User: The target is the guanine nucleotide exchange domain protein of a monocot translation elongation factor, EF1B beta/delta: MAGQKLSVLLDVKPWDDETDMVKLEEAVRSVKMEGLTWGASKLVPVGFGMNKLQIMMTVVDDLVCVDDLVEDHLCAEPVNEYVQSCDIASFNKICKCFRA

The starting binder is an antibody Fv: VH: EVKLHQSGAELVNPGASVKISCKAPGYDFSLQLVEWVKQRPGHGLEWIGEILPGKGITNYNEKFKDKATFTADTSSNTAYMQLSSLTSDDSAVYYCAKEDYKYWGQGTTVTVSS VL: DIELTQSPSSMYASLGERVTITCKASQDIEGVLNWFQQKPGKSPKTLIYHADFLGDGVPSRFSGSGSGQDYSLIISSLEFEDMGIYYCLQDNYDPWTFGGGTKLELK

Computed backbone of the complex, before any changes:
Amino acid sequence: MAGQKLSVLLDVKPWDDETDMVKLEEAVRSVKMEGLTWGASKLVPVGFGMNKLQIMMTVVDDLVCVDDLVEDHLCAEPVNEYVQSCDIASFNKICKCFRA
Amino acid sequence: EVKLHQSGAELVNPGASVKISCKAPGYDFSLQLVEWVKQRPGHGLEWIGEILPGKGITNYNEKFKDKATFTADTSSNTAYMQLSSLTSDDSAVYYCAKEDYKYWGQGTTVTVSS
Amino acid sequence: DIELTQSPSSMYASLGERVTITCKASQDIEGVLNWFQQKPGKSPKTLIYHADFLGDGVPSRFSGSGSGQDYSLIISSLEFEDMGIYYCLQDNYDPWTFGGGTKLELK
Repeated sequence: MAGQKLSVLLDVKPWDDETDMVKLEEAVRSVKMEGLTWGASKLVPVGFGMNKLQIMMTVVDDLVCVDDLVEDHLCAEPVNEYVQSCDIASFNKICKCFRA
Repeated sequence: EVKLHQSGAELVNPGASVKISCKAPGYDFSLQLVEWVKQRPGHGLEWIGEILPGKGITNYNEKFKDKATFTADTSSNTAYMQLSSLTSDDSAVYYCAKEDYKYWGQGTTVTVSS
Repeated sequence: DIELTQSPSSMYASLGERVTITCKASQDIEGVLNWFQQKPGKSPKTLIYHADFLGDGVPSRFSGSGSGQDYSLIISSLEFEDMGIYYCLQDNYDPWTFGGGTKLELK
């Protein structure tokens, strides 16, 4: 069995200080796929009245590609209405979302 | 508080088998790992293994690979653990857990008669 | 297998006291350590995920810290309802393993 459970910390940043962080978290947690479990989260101040969402996820490595999750789901509609960027600490990568 | 519902207590003879059920709410049942844990007085908590119900992918603690067998029925949102060739060492409370241990079953007490 | 050593194995503390329980791993587990509370006759309840993330509905008097091999659970001001046994769990390296437990009793 090659499906290793992997814990991943995401830093999720909103577009601005007026972004509804409750709706941002709901949007992130709305992403469902086999082998993906969303874990505990917290809001962390980043200055200028803004917060970032730190959220844990657990993935089954053979089933969930973290890069694809971030690029195809967190940086896509509807989630990218709230999410500007994701920092994937385990992979030392920042994914920036685009508004069309 | 959302809890998993486990089958009731079992009193069984040595050498027999028992099958414990764990019913989970929600449409996400097939997507997330179900964990199984053993608790005995004096031995603390032990991880038995886990199953990903949708694909039926299992991962067993080597200590329990010849003792426990996991199955799941996605149509009823129920995971199962069968314990075989029971001995007194198998007398314990058995828990299922889901969503990285966010939700726990109430436990199933198995007593193997002497 | 990763061995988790909890200290102390049991303790008495007074209401309002700051309580610290430790969990030492036999190797670096990269912060993937969880804390559970089990009250008599009940299932375990998750308090802390991944060293320092507070679980849903868990009182803010609970916190976690640590990295590498050394982790702590802290209760800032002990309340009557905090009596029970506390366990750590690492689920970074297969097989997942629990600490031996810390029994917390009120004076």

Where do they meet?

Expert: On the target's strands and adjoining loops. I number each chain sequentially, marking heavy-chain residues H: and light-chain residues L:, with target residues unprefixed. H:Glu35 and L:Asp91 form salt bridges with Lys5, the heavy chain meets the loop from Lys32 to Gly35, and L:Phe53 covers a patch around Met56. All structures and outcomes here are computed predictions, not measurements.

User: H:Leu52 rests against Glu34. Does H:Leu52 to Tyr make the binder stick better?

Expert: No, predicted binding worsens. Tyrosine adds contacts with Gly35, Val60 and Leu63, but H:Leu31 and H:Lys55 lose backbone hydrogen bonds to Gly35 and Glu34. The ring may crowd that loop.

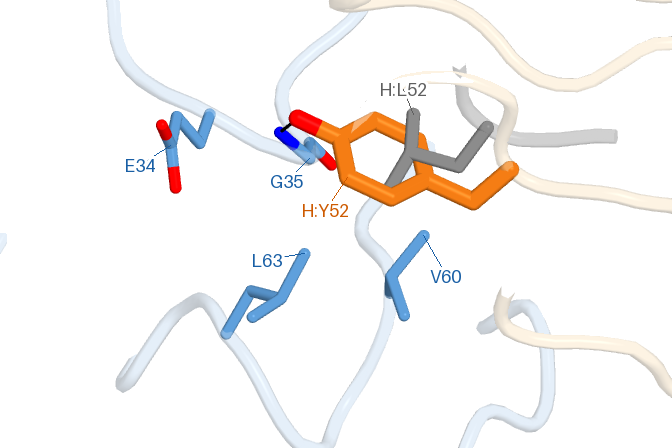
H:Leu52 to Tyr beside Glu34, Gly35, Val60 and Leu63, with the old side chain gray, the new orange and the target blue. Dashes in these pictures mark polar contacts in a single prediction; the discussion ignores those that don't recur across predictions.

User: H:Ile57 has no steady contact. Could H:Ile57 to Trp give a tighter hold?

Expert: No, the modelled hold stays similar. Tryptophan reaches Ala2, Gly3 and Val60, but losses elsewhere, including H:Lys55's salt bridge with Glu34, may offset that.

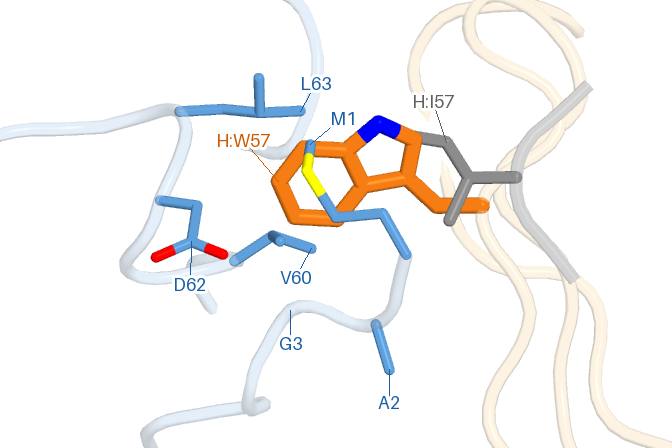
H:Ile57 to Trp near Ala2, Gly3 and Val60.

User: H:Asp100 touches and hydrogen-bonds to Thr58. H:Asp100 to Asn, plus H:Ile57 to Phe: keep or toss?

Expert: Either; predicted binding is about the same. Asparagine preserves the hydrogen bond with less packing, while phenylalanine meets Ala2 and Gly3.

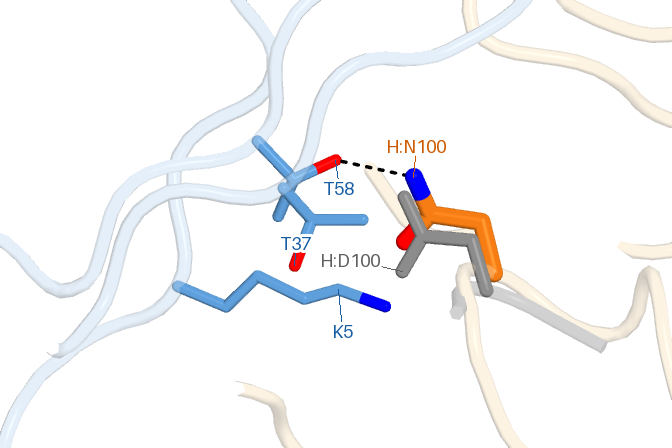
H:Asp100 to Asn near Lys5, Thr37 and Thr58.

User: H:Leu31 contacts Met33, Glu34 and Gly35, and L:Asp91 pairs with Lys5. Is H:Leu31 to Ile with L:Asp91 to Thr a poorer binder than the current lead?

Expert: Yes, it is predicted to be poorer. Isoleucine retains the loop contacts, but threonine cannot form the salt bridge, and H:Asp100 leaves Thr58. H:Glu50 picks up Lys5, apparently without compensating. Neither substitution can be blamed alone.

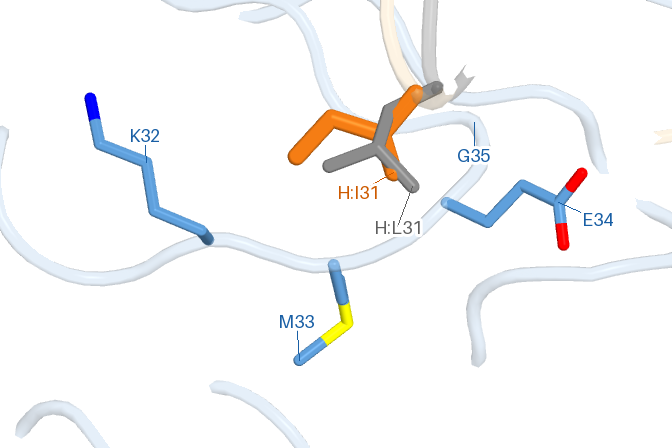
H:Leu31 to Ile beside Lys32 through Gly35.

User: L:Phe53 covers Leu9, Ala40, Ser41, Lys42, Gln54 and Met56. Would L:Phe53 to Leu make the binder better?

Expert: Probably not; the prediction looks unchanged. Leucine retains only Ala40 and Lys42, but L:Tyr49 and L:His50 take up Met56 and Leu9, perhaps covering for the missing ring.

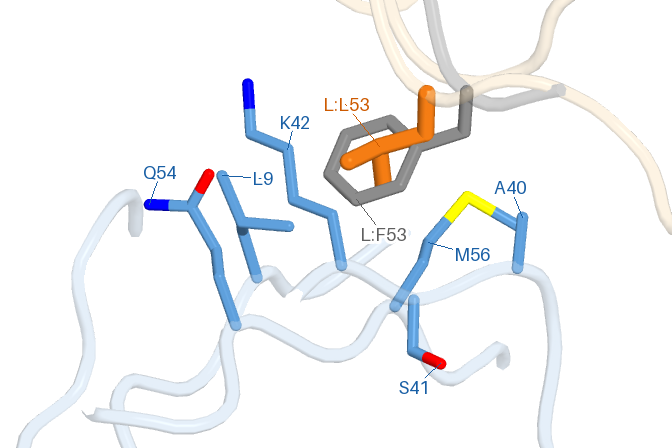
L:Phe53 to Leu near Leu9, Ala40, Lys42 and Met56.

User: H:Tyr27 lies against Lys32. Does H:Tyr27 to Phe improve binding?

Expert: No, computed binding stays roughly where it was. The Lys32 contact fades while L:Asn92 gains a hydrogen bond to target Asn92, so the hydroxyl seems dispensable.

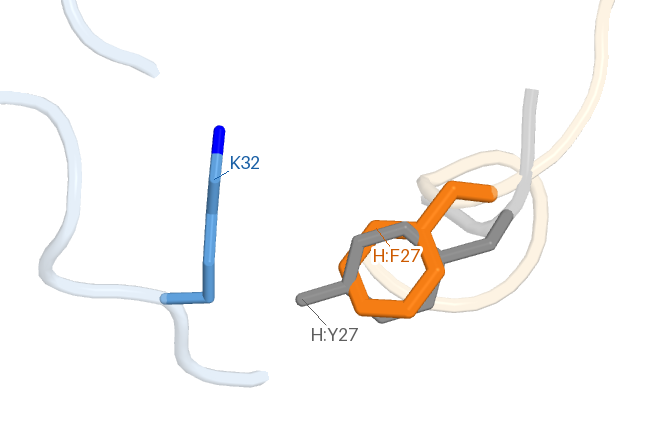
H:Tyr27 to Phe near Lys32.

User: H:Gly54 grazes Glu34, in the loop H:Leu31 holds. Could H:Leu31 to Glu with H:Gly54 to Ala tighten the hold?

Expert: No, a looser hold is predicted. Alanine meets Glu34, but the Met33 contact and H:Lys55's backbone hydrogen bond disappear. Glutamate may repel Glu34, or alanine may restrict a turn; this trial cannot separate them.

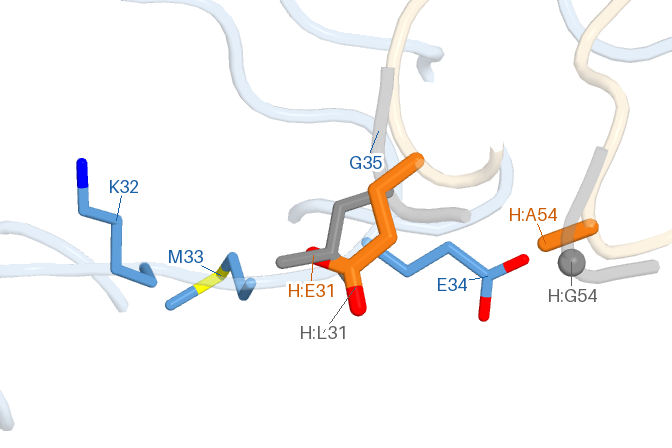
H:Leu31 to Glu and H:Gly54 to Ala beside Lys32 through Gly35.

User: H:Leu52 to Phe by Glu34, with L:Phe53 to Leu on the Met56 patch: keep or toss?

Expert: Toss; predicted binding is far worse. The binder cannot be placed reliably, so contacts offer no explanation. L:Phe53 to Leu is neutral alone, which points to the ring at H:52 or the combination.

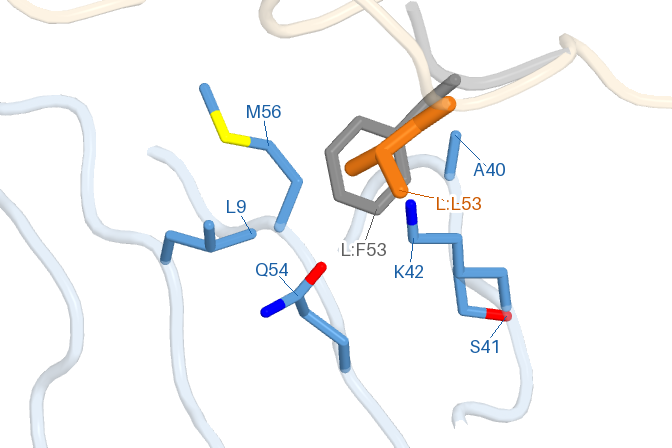
L:Phe53 to Leu with Leu9, Ala40, Lys42 and Met56.

User: H:Glu50 only brushes Lys5. Is the H:Glu50 to Trp variant a poorer binder?

Expert: No, it is predicted to bind better and becomes the current lead. Tryptophan lightly meets Gly3, Lys5 and Val60, and L:Asn92 gains a backbone hydrogen bond to Lys93, though the Glu34 salt bridge and H:Glu99's Thr37 contact go. The ring may fill spare space, but such light contacts explain little.

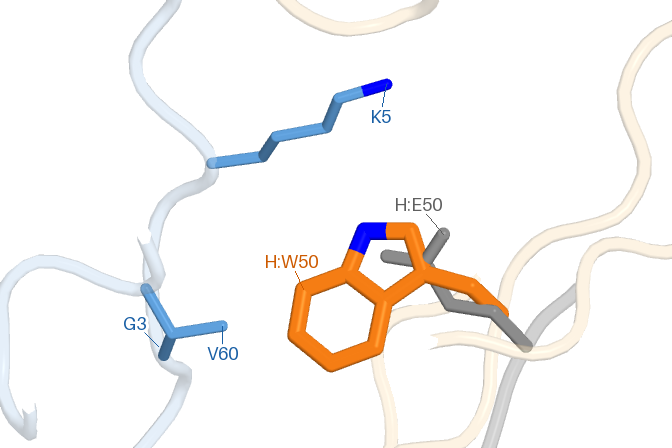
H:Glu50 to Trp near Gly3, Lys5 and Val60.

User: H:Gln32 skims Leu36 and Thr37. Would H:Gln32 to Thr make the binder better?

Expert: Probably, yes; the prediction improves, and it carries forward. Threonine settles against Thr37, and H:Glu99 regains its contact there. A short, branched side chain probably fits this strand more closely.

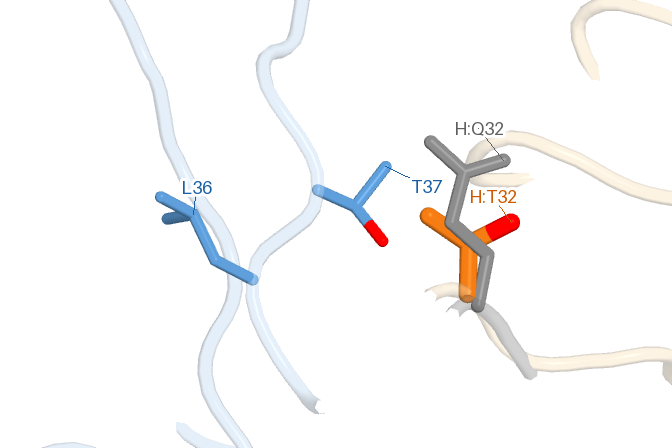
H:Gln32 to Thr beside Leu36 and Thr37.

User: H:Leu33 now only grazes Lys5, Thr37 and Val60, and L:Glu30 has no steady partner. Does H:Leu33 to Asp with L:Glu30 to Asn make it stick better?

Expert: Yes, predicted binding improves, and both stay. Aspartate forms a salt bridge with Lys5 as L:Asp91 loses its own, H:Trp50 settles onto Gly3, Gln4 and Val60, and the asparagine brushes target Asn92. Charge pairing plausibly helps, though neither substitution is tested alone.

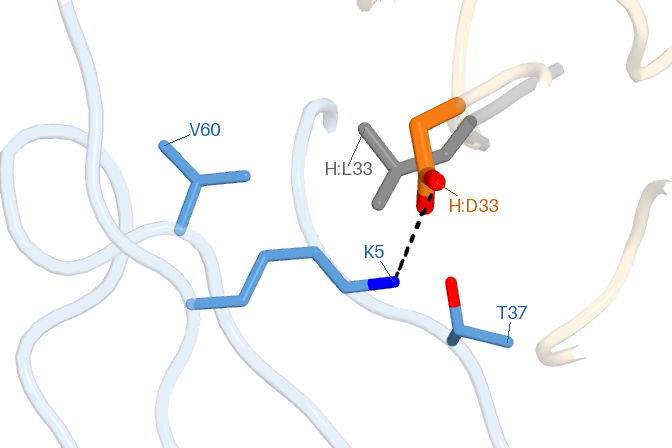
H:Leu33 to Asp near Lys5, Thr37 and Val60.

User: L:Leu54 just reaches Ala40. Could L:Leu54 to Val give a tighter hold?

Expert: No, the expected hold stays similar. Valine touches Ala40 just as faintly, suggesting a peripheral position.

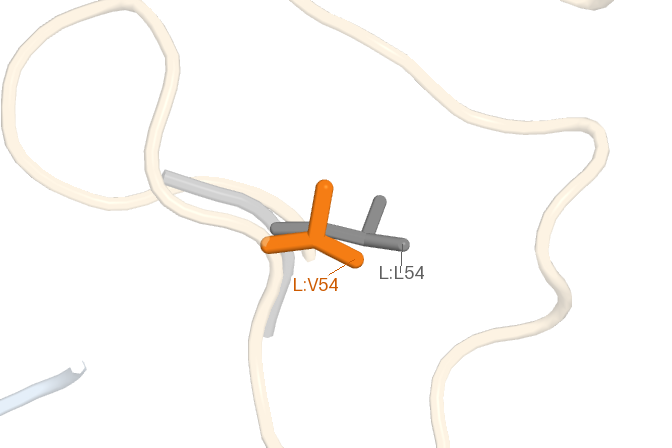
L:Leu54 to Val, with no target residue close enough to draw.

User: H:Glu35 pairs with Lys5, and H:Leu52 now contacts Glu34, Gly35 and Val60. H:Glu35 to Asp with H:Leu52 to Arg: keep or toss?

Expert: Toss; modelled binding worsens greatly. The shorter acid loses its salt bridge, and arginine leaves Glu34 and Gly35 to bond with Gly3's backbone. H:Trp50 and H:Thr32 also lose packing. Both lost reach and added bulk may contribute.

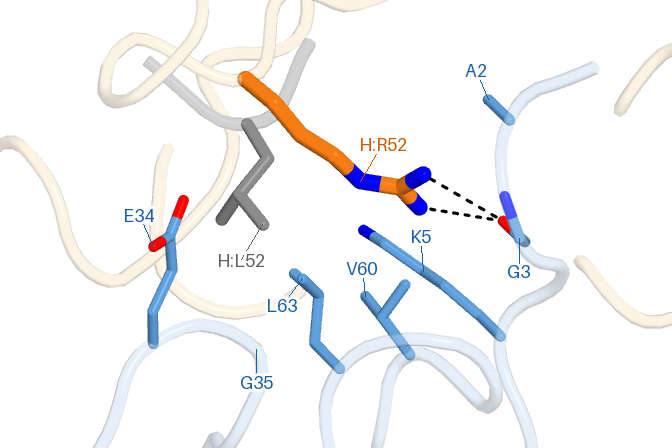
H:Leu52 to Arg near Gly3, Glu34, Gly35 and Val60.

User: Is H:Glu35 to Leu, changing only that Lys5 partner, poorer than the current lead?

Expert: Yes, a poorer binder is predicted. Leucine makes no steady contact, which suggests this position needs an acid long enough to reach Lys5.

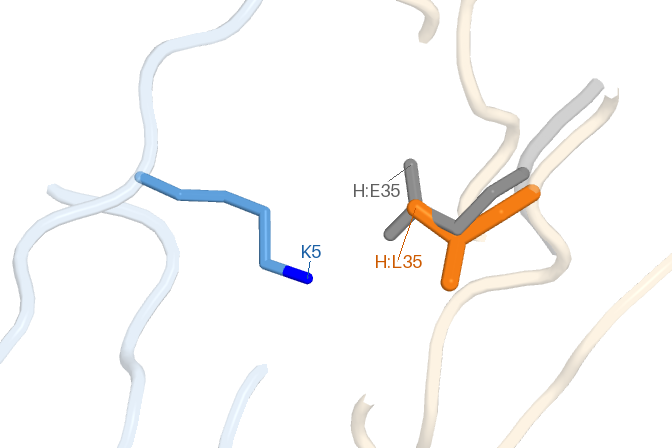
H:Glu35 to Leu near Lys5.

User: L:Asn30 brushes target Asn92. Would L:Asn30 to His be better?

Expert: Probably not; predicted binding looks unchanged. Histidine finds no steady partner, and H:Thr58 loses a hydrogen bond to Met1's backbone. Neither contact seems essential.

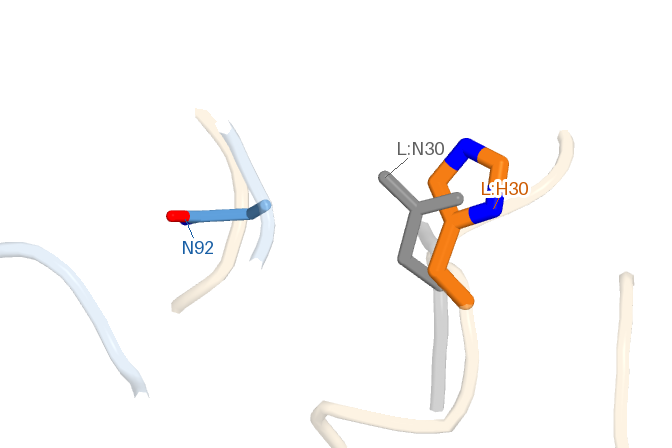
L:Asn30 to His near target Asn92.

User: H:Lys55 touches Leu63 and Glu34, with a backbone hydrogen bond to the latter, while L:Tyr93 has no stable contact. Does H:Lys55 to Ser with L:Tyr93 to Gln improve binding?

Expert: Yes, computed binding improves, and both join the current lead. Serine keeps the backbone bond and adds a side-chain hydrogen bond to Glu34. Glutamine finds no partner, but neighboring L:Asn92 gains a backbone bond to target Asn92, so either substitution could be responsible.

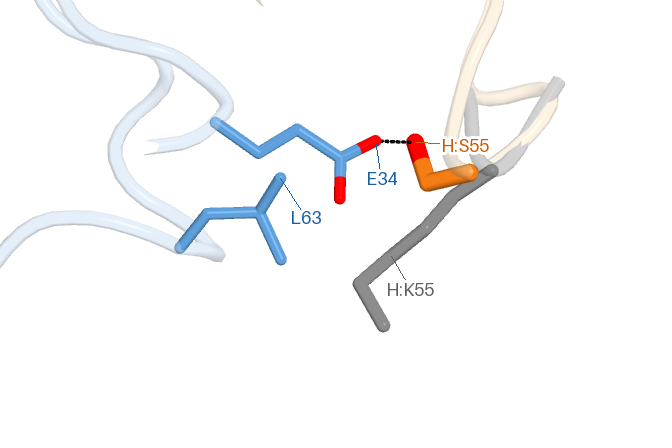
H:Lys55 to Ser near Glu34 and Leu63.

User: L:Asn92 bonds to target Asn92 through both backbone and side chain. Could L:Asn92 to Asp tighten the hold?

Expert: No, the predicted hold stays similar. Aspartate keeps those bonds and adds a backbone bond to Lys93, but forms no salt bridge, perhaps explaining why its charge adds little.

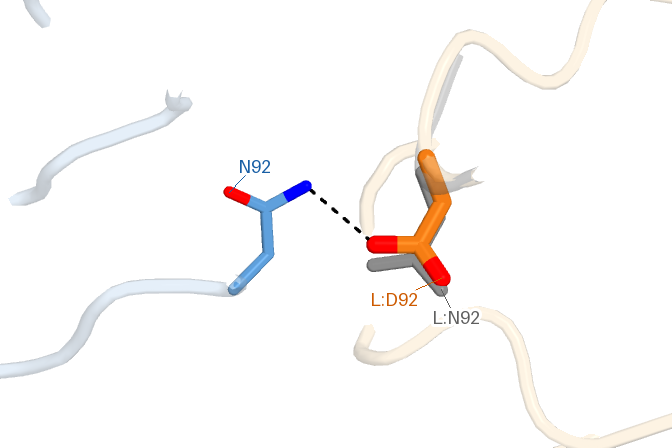
L:Asn92 to Asp beside target Asn92.

User: Which design is best overall?

Expert: The one combining H:Gln32 to Thr, H:Leu33 to Asp, H:Glu50 to Trp, H:Lys55 to Ser, L:Glu30 to Asn and L:Tyr93 to Gln. It has a confidently modelled interface and is predicted to bind far better than the start: VH: EVKLHQSGAELVNPGASVKISCKAPGYDFSLTDVEWVKQRPGHGLEWIGWILPGSGITNYNEKFKDKATFTADTSSNTAYMQLSSLTSDDSAVYYCAKEDYKYWGQGTTVTVSS VL: DIELTQSPSSMYASLGERVTITCKASQDINGVLNWFQQKPGKSPKTLIYHADFLGDGVPSRFSGSGSGQDYSLIISSLEFEDMGIYYCLQDNQDPWTFGGGTKLELK

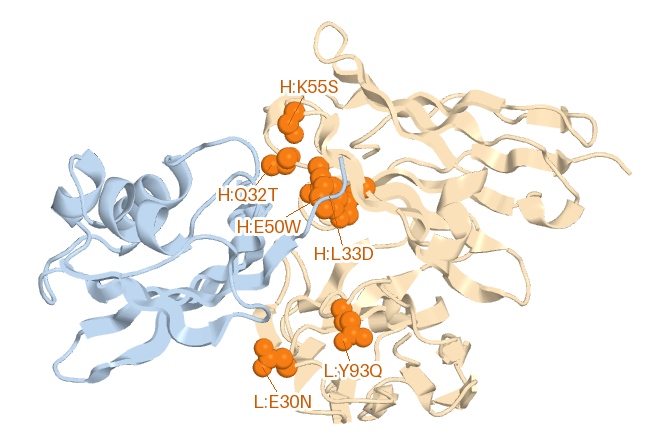
The final complex, target pale blue and binder pale orange, with substituted side chains as orange spheres.

User: What does this target want from a binder?

Expert: The predictions favor acids around Lys5, supplied by H:Asp33, H:Glu35 and H:Asp100, with the rings of H:Trp50 and L:Trp96 alongside. They favor compact H:Thr32 against Thr37, and leucines at H:31 and H:52 along Glu34 and Gly35, where H:Leu31's backbone and H:Ser55 provide hydrogen bonds. L:Phe53 covers the Met56 patch, though leucine alone is tolerated, while H:Asp28 and L:Asp52 pair with Lys32 and Lys42.

They disfavor removing the acid at H:35 and enlarging H:52. Replacing H:Leu31 also looks risky, though it is only tried in pairs. Extra contacts, such as those from rings at H:57, do not by themselves improve predicted binding.